# Fitting a helical minibinder to the VapC ribonuclease

The chemical problem at this site on VapC, a bacterial ribonuclease, is that charge and grease sit side by side. Arginines and glutamates are interspersed with methionines and aromatic rings on a mostly helical surface. A binder has to cover the nonpolar parts while leaving each nearby charge either a partner or a way out to water.

Target sequence: MLVDTDVLIWYMRGNRNAFNAIEKKNNFHISVITYIELVQGMRNKMELNALRKSLRNWNVSIIYITEEISAKAMFYVEQHYLSQSIELADVFIGATAVAYGLPLLTGNEKHYKPLKDVRVTRFHP

Starting design, a 92-residue minibinder: GELEEAIDAFERALRRGAAQPRVSPEEKQEALDALAALARTLDPDSEEASELFRDLYFAFAYLDDDADPEGRRVILEESRGWIERLRELARR

Predicted structure:
Amino acid sequence: MLVDTDVLIWYMRGNRNAFNAIEKKNNFHISVITYIELVQGMRNKMELNALRKSLRNWNVSIIYITEEISAKAMFYVEQHYLSQSIELADVFIGATAVAYGLPLLTGNEKHYKPLKDVRVTRFHP
Amino acid sequence: GELEEAIDAFERALRRGAAQPRVSPEEKQEALDALAALARTLDPDSEEASELFRDLYFAFAYLDDDADPEGRRVILEESRGWIERLRELARR
């Protein structure tokens, strides 16, 4: 399971559905893009250190941007650059899910609909 | 009620973490259970409760793993205010 950024933000805000989704897993994957987005949400160094410890406690596996992921991201952008607003982070997260054959847990299903072959597991906050 | 019990359980877990240089696997599980109980019982529509949860979540995560003694004391002191505010919300 590749877990999208929004699910982890909901978890840290005490959302019961996010807790149920994350606590049922011994481990899960995140994109390096998700890691970067979480870091950008930290207000100070104490929160950053605590985030790193949380990721260790979850046994999170971080998937870095590979050549294959980059190629898929380029394909997604070329297919949709005229017809829809596409966020760069979503493109890379979706490309990661497809390249690794992982379902994506997200509450932002609409963002991934245009991205071919992304298998969404819908998260309801 | 159940929310007040969850707040009490989490406060105990936080104080244990602040009093020790290391938190045992059993103590970590107790704190995670208390966080889960808070998540189940908090008002999902309260932005203030969500912000308080976030503050308490990061305070515990900071104490969970080898925080320095001064940092532990400061975090415990700040968390008392957050816990008291959460108790006030529980009475509504």
């Amino acid at each position: 399971m590749l877990v999208d950024t929004d699910v982890l933000i909901w978890y840290m805000r005490g959302n019961r559905n996010a807790f149920n989704a994350i606590e049922k897993k011994n481990n899960f994957h995140i994109s390096v893009i998700t890691y970067i987005e979480l870091v950008q949400g930290m207000r100070n160094k104490m929160e950053l250190n605590a985030l790193r410890k949380s990721l260790r406690n979850w046994n999170v596996s971080i998937i870095y941007i590979t050549e294959e992921i980059s190629a898929k991201a380029m394909f997604y952008v070329e297919q949709h650059y005229l017809s829809q607003s596409i966020e760069l982070a979503d493109v890379f997260i979706g490309a990661t899910a497809v390249a690794y054959g992982l379902p994506l847990l997200t509450g932002n299903e609409k963002h991934y609909k245009p991205l071919k072959d992304v298998r969404v597991t819908r998260f309801h906050p | 009620g159940e929310l007040e019990e969850a707040i009490d359980a989490f406060e105990r877990a936080l104080r244990r973490g602040a009093a020790q240089p290391r938190v045992s696997p059993e103590e970590k599980q107790e704190a995670l259970d208390a966080l889960a109980a808070l998540a189940r019982t908090l008002d999902p529509d309260s932005e203030e409760a969500s912000e308080l949860f976030r503050d308490l979540y990061f305070a515990f995560a900071y104490l969970d793993d080898d925080a320095d003694p001064e940092g532990r004391r400061v975090i415990l002191e700040e968390s008392r205010g957050w816990i008291e505010r959460l108790r006030e919300l529980a009475r509504r």

All structures here are computed, and every effect rests on a model's assessment of the interface rather than on measurement.

In the starting model, the binder's helix 3 runs across the site, passing the target's Met12, Arg13, Arg43 and Glu47. Helix 2 lies against the target's Gly14 and Phe19, and Ile75 of helix 4 reaches its Met46. Each candidate carries mutations in the binder and is compared with the working design, the best one up to that point.

## Helix 3 and the charged patch

Glu51Asp is predicted to make the binder more potent than the starting design. The glutamate forms salt bridges with the target's Arg13 and Arg43, whereas the aspartate, one methylene shorter, pairs only with Arg13. Losing a bridge is not an obvious route to improvement, though a shorter side chain may give up less freedom when it pairs. Asp51 goes into the working design.

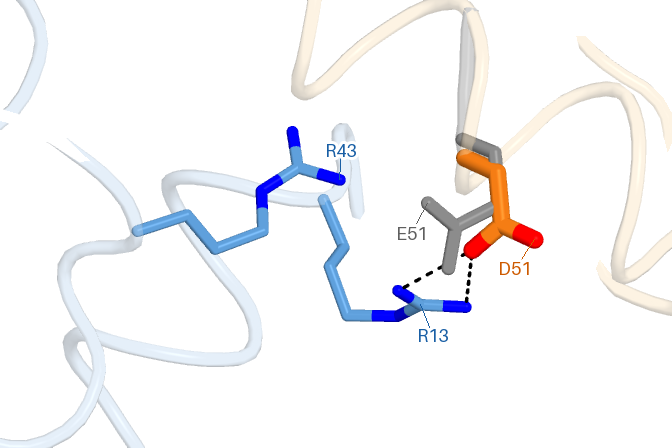
Glu51Asp beside the target's Arg13 and Arg43, with the old side chain gray, the new one orange and target residues blue. Only one of the repeated predictions is pictured each time, with dashes for its possible hydrogen bonds; only those that persist from model to model count as bonds in the text.

With Asp51Pro, the binder is expected to fall far short of the working design. The model can no longer place it reliably on the target. Proline removes the carboxylate that paired with the target's Arg13, and it also lacks the amide hydrogen that a helix normally uses. Either could contribute, and Asp51 stays.

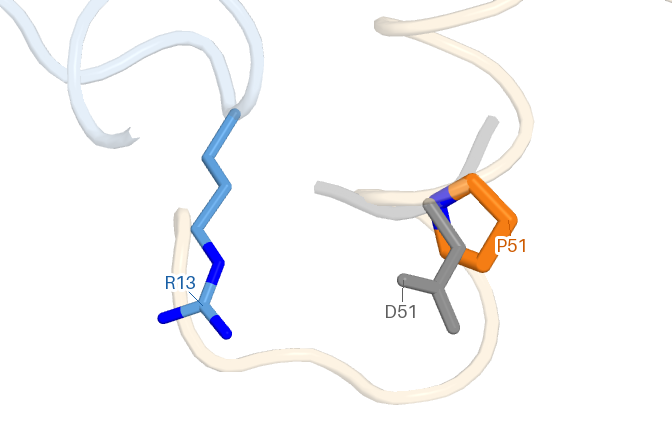
Position 51 in the Asp51Pro candidate, with the target's Arg13.

The Arg54Ser/Ala61Leu candidate is predicted to bind much less tightly than the working design. Arg54 ordinarily donates a hydrogen bond to the backbone of the target's Gly41 and pairs with its Glu47, while Ala61 rests against its Ala50. Serine is probably too short for those polar partners, and leucine may crowd a close fit. With no dependable model of the complex, I cannot divide the blame, and both mutations are dropped.

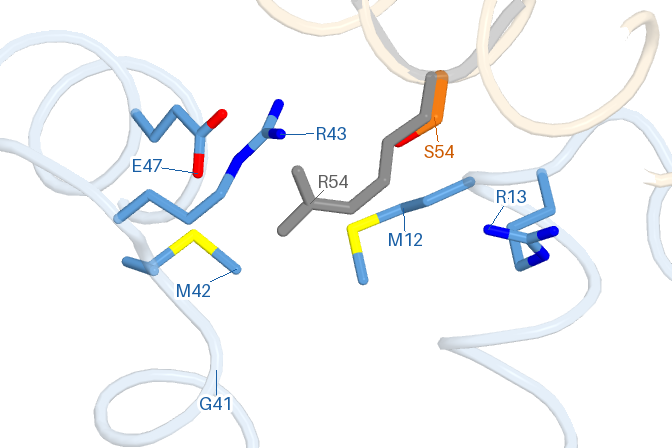
Arg54Ser laid onto the earlier design's pose, among the target's Met12, Arg13, Gly41, Met42, Arg43 and Glu47.

For Asp55Asn, the prediction is a loss in affinity. Asp55 forms a salt bridge with the target's Arg43 but also sits near the like charge of its Glu47. Asparagine removes that repulsion and keeps a hydrogen bond to Arg43. Since the trade is unfavorable, I infer that the full ion pair is worth more than the repulsion costs. The aspartate is retained.

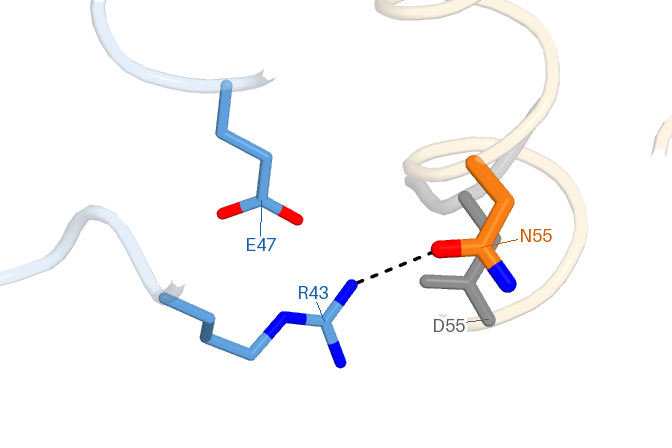
Asp55Asn with the target's Arg43 and Glu47.

In the Arg54Ser/Asp55Tyr candidate, computed recognition of the target is far poorer. No convincing docked arrangement emerges. The working design offers complementary charges here, Arg54 to the target's Glu47 and Asp55 to its Arg43, and this candidate removes both. That is a plausible cause, although the bulk of tyrosine could also interfere. Neither mutation is tested alone, and neither is kept.

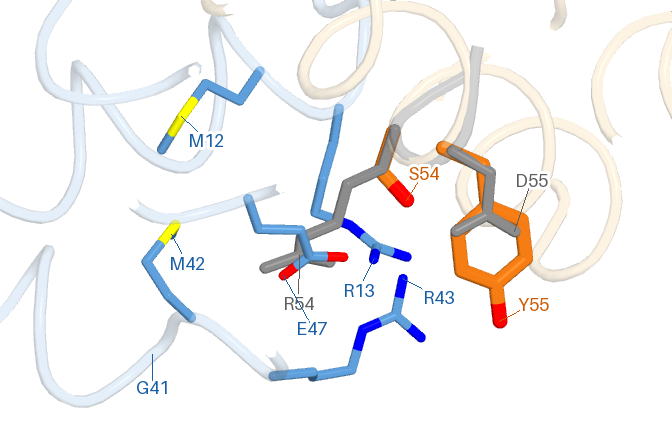
Arg54Ser/Asp55Tyr laid onto the earlier design's pose, near the target's Met12, Arg13, Gly41, Met42, Arg43 and Glu47.

## Across the helical face and its edges

Tyr57Val/Asp65Ser is predicted to leave the binder far less potent than the working design. Tyr57 lays its ring against the target's Tyr11 and Met12 and hydrogen-bonds to its Ser54, whereas Asp65, in the following loop, only grazes the target's Lys53. I suspect the tyrosine, since valine offers neither the ring nor the hydroxyl. However, the mutations come together and the binder's placement becomes uncertain, so that remains a suspicion. Both are discarded.

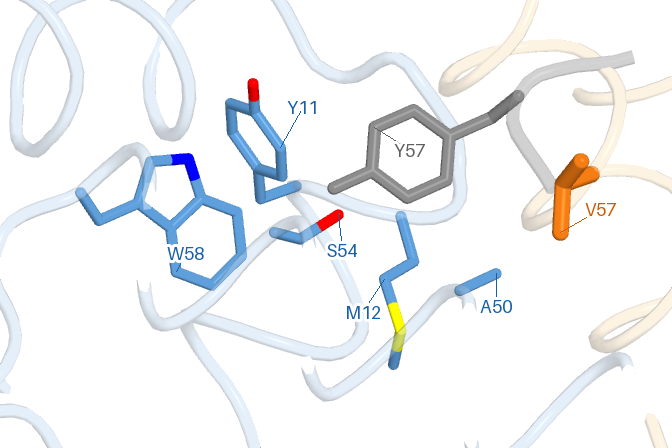
Tyr57Val with the target's Tyr11, Met12, Ala50, Ser54 and Trp58.

With Arg40Leu in helix 2, the binder should do far worse than the working design, according to the model. Position 40 is involved in a backbone hydrogen bond with the target's Arg16, and after the mutation the complex has no well-defined arrangement. That contact alone does not readily explain so large an effect. The arginine may help the binder's own helix or surface, and it stays.

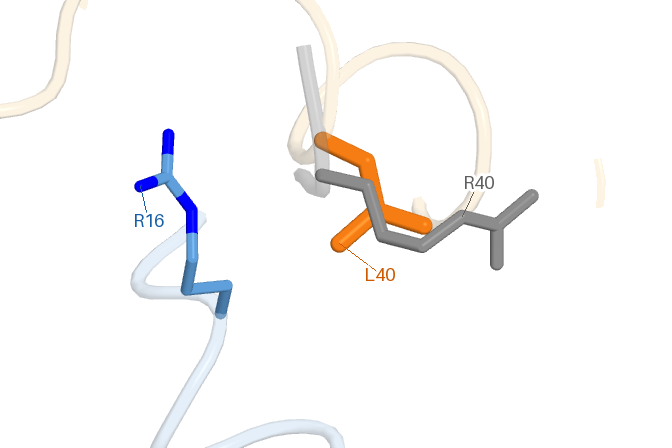
Arg40Leu laid onto the earlier design's pose, next to the target's Arg16.

Taken alone, Arg54Asp is expected to bind far more weakly than the working design. Reversing the charge might seem attractive, since Arg54 lies close to the target's Arg43. But aspartate cannot donate the hydrogen bond to the target's Gly41 backbone, and it would meet its Glu47 with a like charge. The model finds no trustworthy fit. This agrees with both Arg54Ser candidates and suggests a need for a long, positive hydrogen-bond donor, so Arg54 remains.

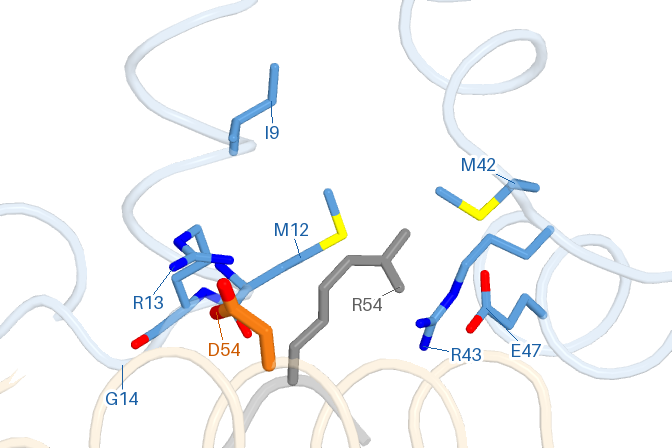
Arg54Asp laid onto the earlier design's pose, with the target's Ile9, Met12, Arg13, Gly14, Met42, Arg43 and Glu47.

Asp51Trp comes out with a loss in computed affinity. The indole lies against the target's Arg13, as aromatic rings often do with arginine, but the salt bridge is gone. Given the glutamate, aspartate, proline and tryptophan results, the position appears to favor a short acid at this stage and to tolerate bulk better than a disrupted backbone. The working design keeps Asp51.

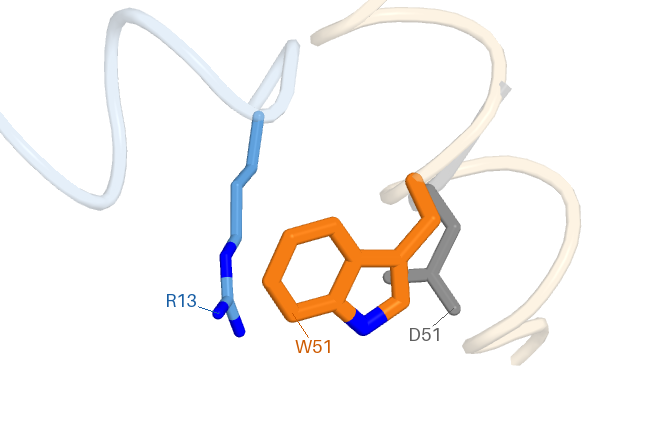
Asp51Trp alongside the target's Arg13.

In the Ala39Gly candidate, predicted recognition is much poorer. The alanine methyl fits against the target's Gly14 and Phe19, and without it the model cannot settle on a binding geometry. Glycine both removes that small nonpolar contact and makes a helix more flexible, so the cost may come from the interface, from helix 2 itself, or from both. Ala39 is retained.

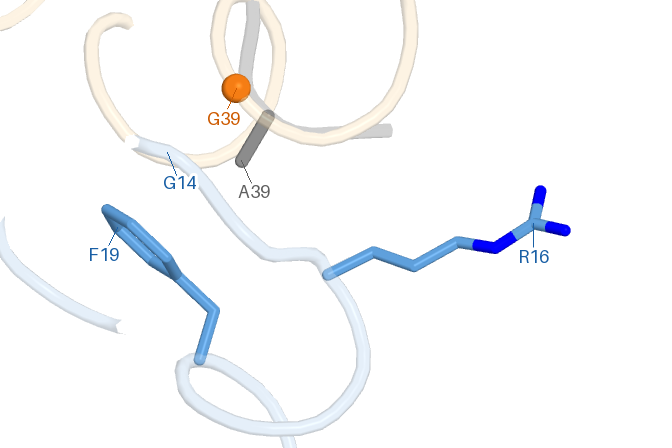
Ala39Gly with the target's Gly14, Arg16 and Phe19.

Ala59Gly is expected to make the binder less potent than the working design. Neither residue makes a persistent contact with the target, so the interface offers no direct explanation. Position 59 follows Tyr57 and Phe58 in helix 3, and a glycine there may loosen the backbone that presents those rings. The alanine stays.

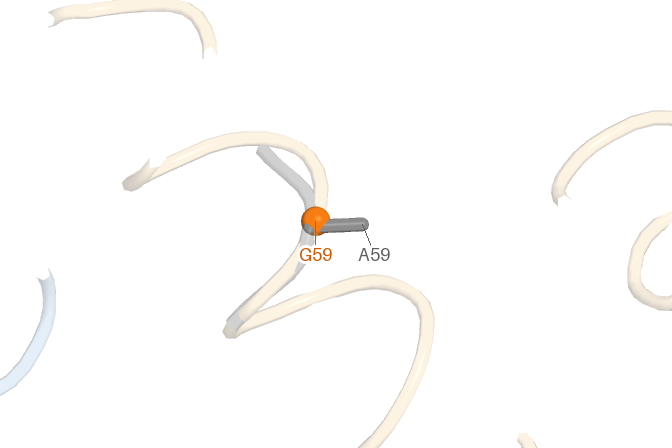
Ala59Gly, with no target residue close enough to be drawn.

With Ser50Asp, the binder is predicted to trail the working design by a wide margin. Ser50 sits against the target's Arg13, so an acid might look like a natural partner, yet the model loses any clear placement of the binder. Perhaps there is too little room for a larger, solvated group, or perhaps another negative charge beside the binder's Asp51 is unwelcome. The mutation is dropped.

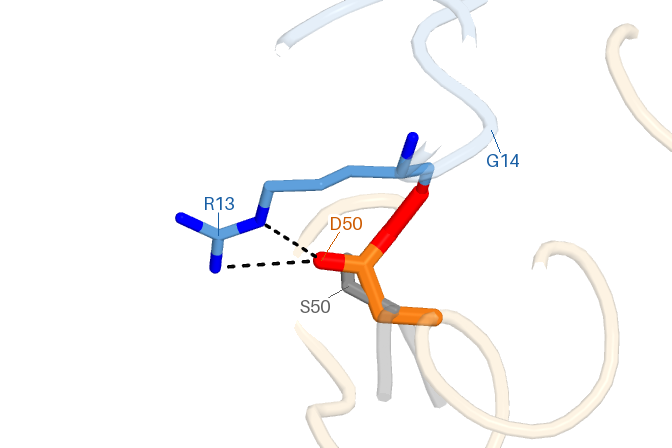
Ser50Asp near the target's Arg13 and Gly14.

The Asp55Arg candidate is predicted to bind less tightly than the working design. The salt bridge to the target's Arg43 becomes an encounter between positive charges. The binder's Asp51 switches from the target's Arg13 to Arg43, which may partly compensate but gives up its earlier pairing. As with asparagine, the likeliest reading is that Arg43 is best served by an acid at position 55, and Asp55 remains.

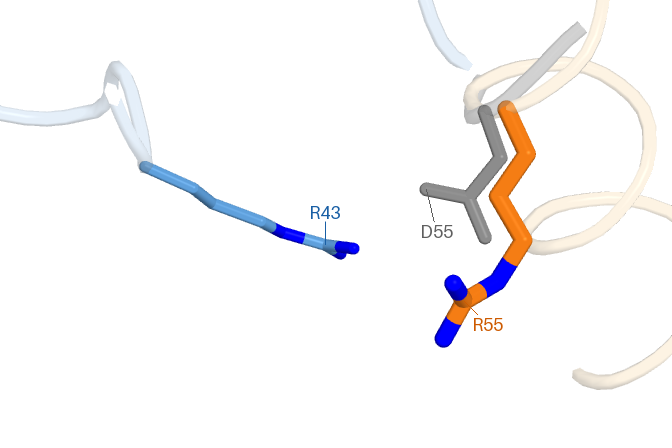
Asp55Arg with the target's Arg43.

## Helices 2 and 3 around the target's Phe19

For Phe53Val, the model predicts a gain in affinity. Phe53 contacts the target's Met12, Arg13, Gly14 and Phe19, while valine only brushes Arg13 and Gly14. Meanwhile helix 2 finds new partners: Lys28 pairs with the target's Glu23, and Leu32 settles against its Phe19 and Glu23.

Other contacts go, namely the binder's Ala39 with the target's Phe19, and the binder's Glu47 and Ser50 with the target's Arg13. I read this as a reseating, in which removing a large ring lets helix 2 lie more favorably along the target. Val53 joins Asp51 in the working design.

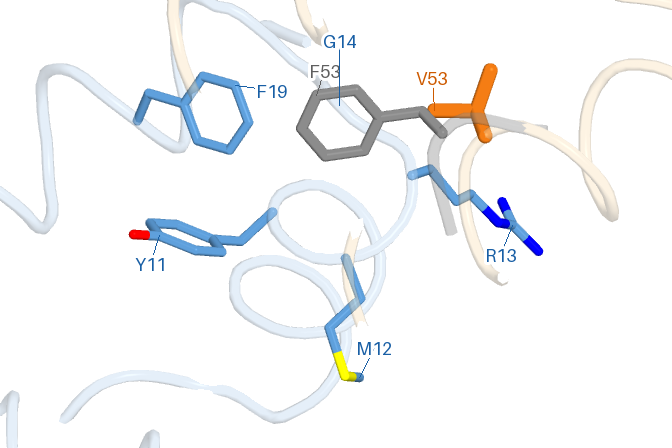
Phe53Val with the target's Tyr11, Met12, Arg13, Gly14 and Phe19.

In the Ala31Gly candidate, modelled recognition is poorer. Position 31 has no lasting contact with the target as either residue, but contacts elsewhere disappear. The binder's Asp33 and Asp51 lose salt bridges with the target's Arg16 and Arg43, respectively, and Phe58 leaves the target's Ala50. Such scattered changes would fit a more flexible helix 2 unsettling the whole binding face. Ala31 is kept.

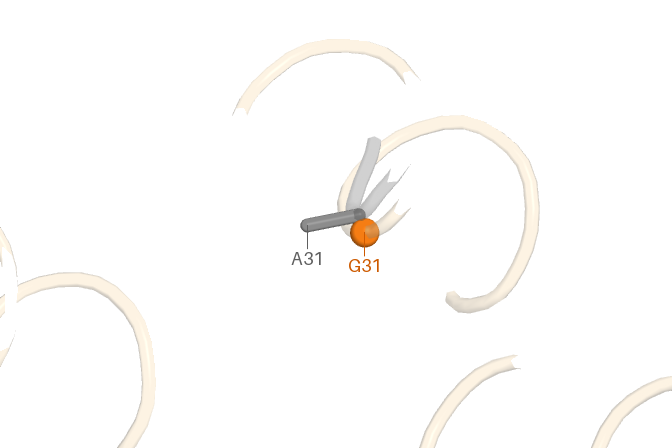
Ala31Gly, which has no target residue near enough to show.

Leu35His is predicted to render the binder far less potent than the working design. Leu35 makes a nonpolar contact with the target's Phe19, and with histidine the model offers no reliable complex. An imidazole is flatter and more polar than a leucine side chain, and its nitrogens need partners if they are buried. This spot probably calls for a hydrophobic residue, and the leucine stays.

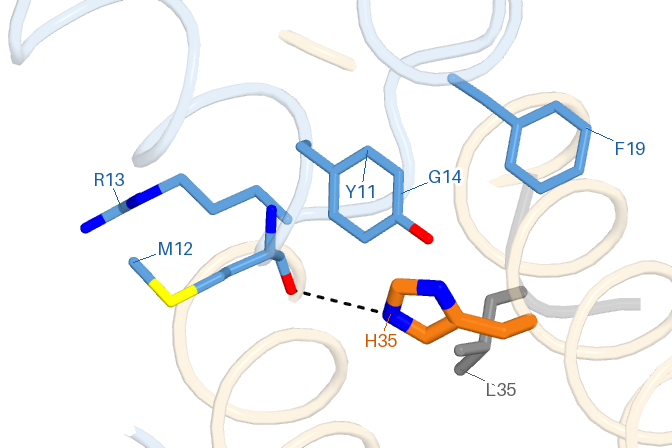
Leu35His with the target's Tyr11, Met12, Arg13, Gly14 and Phe19.

With Ala37Arg, the binder is expected to underperform the working design badly. Both residues make only glancing contact with the target's Arg16, and farther away the binder's Asp65 loses its salt bridge with the target's Arg56. A new positive charge near Arg16 could be unfavorable, but these contacts do not fully account for the size of the loss. Ala37 remains.

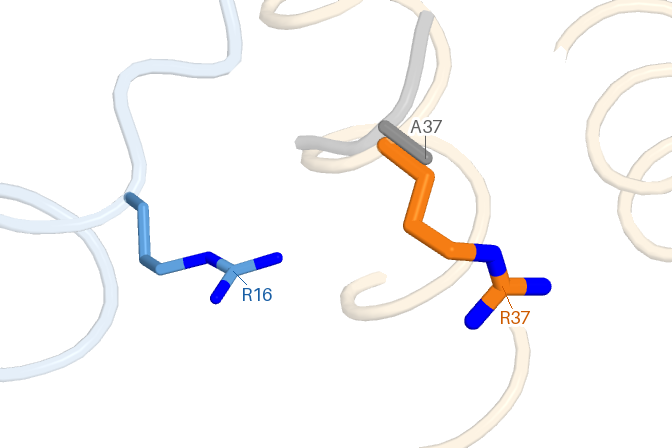
Ala37Arg beside the target's Arg16.

## The periphery and the aromatic face

The Glu27Val/Ser50Gly candidate is predicted to bind much more tightly than the working design. Neither position holds a steady contact with the target before or after, Ser50 having left the target's Arg13 when Val53 came in. The only contact change is that the binder's Asp65 moves off the target's Lys53, which does not explain the gain.

A smaller residue at 50 could allow a closer approach, consistent with the poor showing of aspartate there. Equally, valine at 27 could alter the start of helix 2. Neither is tested separately, so the credit belongs to the pair, and both enter the working design.

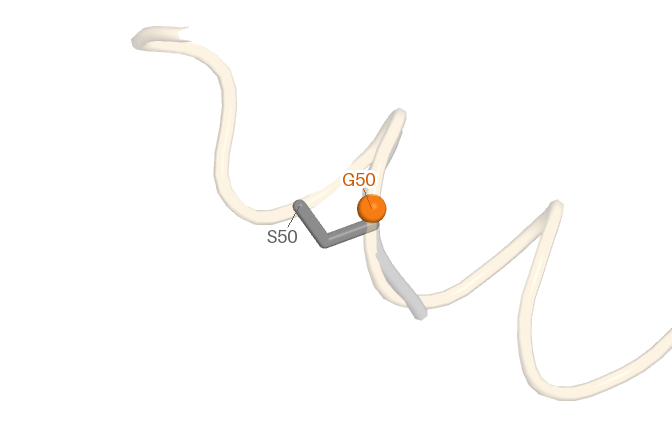
Ser50Gly, with no target residue within drawing distance.

For Tyr57Phe, the computed result is a loss in affinity. The ring still lies against the target's Tyr11 and Met12, but the hydrogen bond to its Ser54 goes with the hydroxyl. This clean comparison suggests that the hydroxyl contributes in its own right, and it is consistent with the larger loss for Tyr57Val/Asp65Ser, which also removes the ring. Tyr57 is retained.

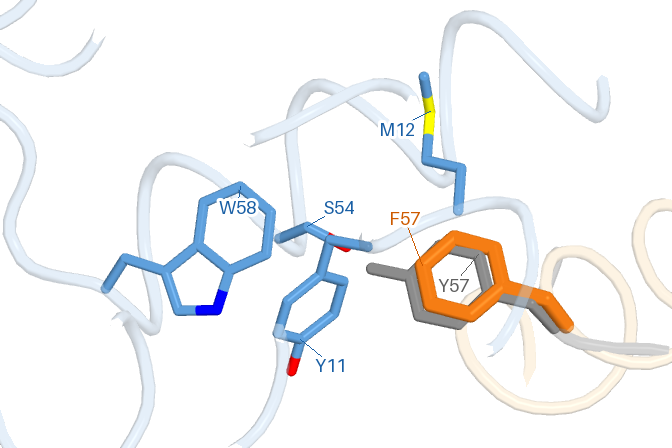
Tyr57Phe with the target's Tyr11, Met12, Ser54 and Trp58.

## What the target asks of a binder

The best design overall carries Glu27Val/Ser50Gly/Glu51Asp/Phe53Val. It is predicted to bind far better than the starting design, and the model is confident of its interface.

Final sequence: GELEEAIDAFERALRRGAAQPRVSPEVKQEALDALAALARTLDPDSEEAGDLVRDLYFAFAYLDDDADPEGRRVILEESRGWIERLRELARR

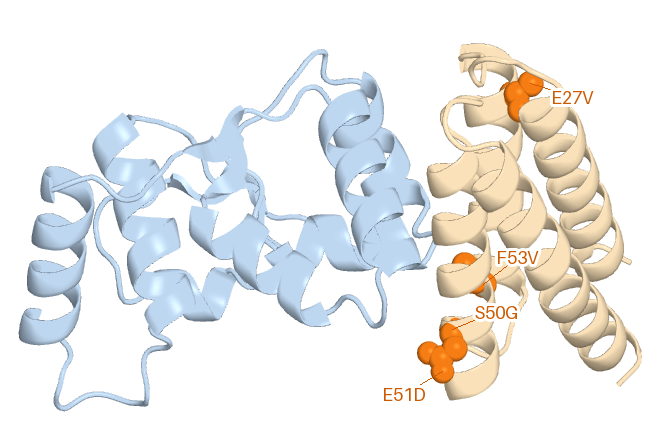
The whole final complex, with the target pale blue, the binder pale orange and the side chains that differ from the start shown as orange spheres.

The predictions favor a pair of opposite charges on helix 3: Arg54 to reach the target's Gly41 backbone and Glu47, and Asp55 to meet its Arg43. Beside them, they favor a tyrosine at 57, with its ring against the target's Tyr11 and Met12 and its hydroxyl at Ser54.

The final model also has Phe58 covering the target's Met12, Met42, Glu47 and Ala50, and Tyr62 and Ile75 meeting its Met46. In the loop, Asp64 engages the target's Lys53, Arg56 and Asn57. These positions are never mutated, so their preferences are untested.

On helix 2, the predictions favor nonpolar side chains, with Leu35 joined by Leu32 and Ala36 around the target's Phe19, and Ala39 at its Gly14. Lys28 and Asp33 border this patch, pairing with the target's Glu23 and Arg16. Valine is preferred to phenylalanine at 53, and Val27 and Gly50 are favored as a pair. Aspartate is the best residue tried at 51, although it has no steady target contact in the final model.

The changes to avoid, on these predictions, are removing or reversing the charges at 54 and 55, and losing the hydroxyl at 57. The same goes for histidine at 35, arginine at 37, leucine at 40, aspartate at 50, and proline or tryptophan at 51. Glycine is disfavored at 31, 39 and 59, which suggests that the helices need to stay firm even where they do not touch the target.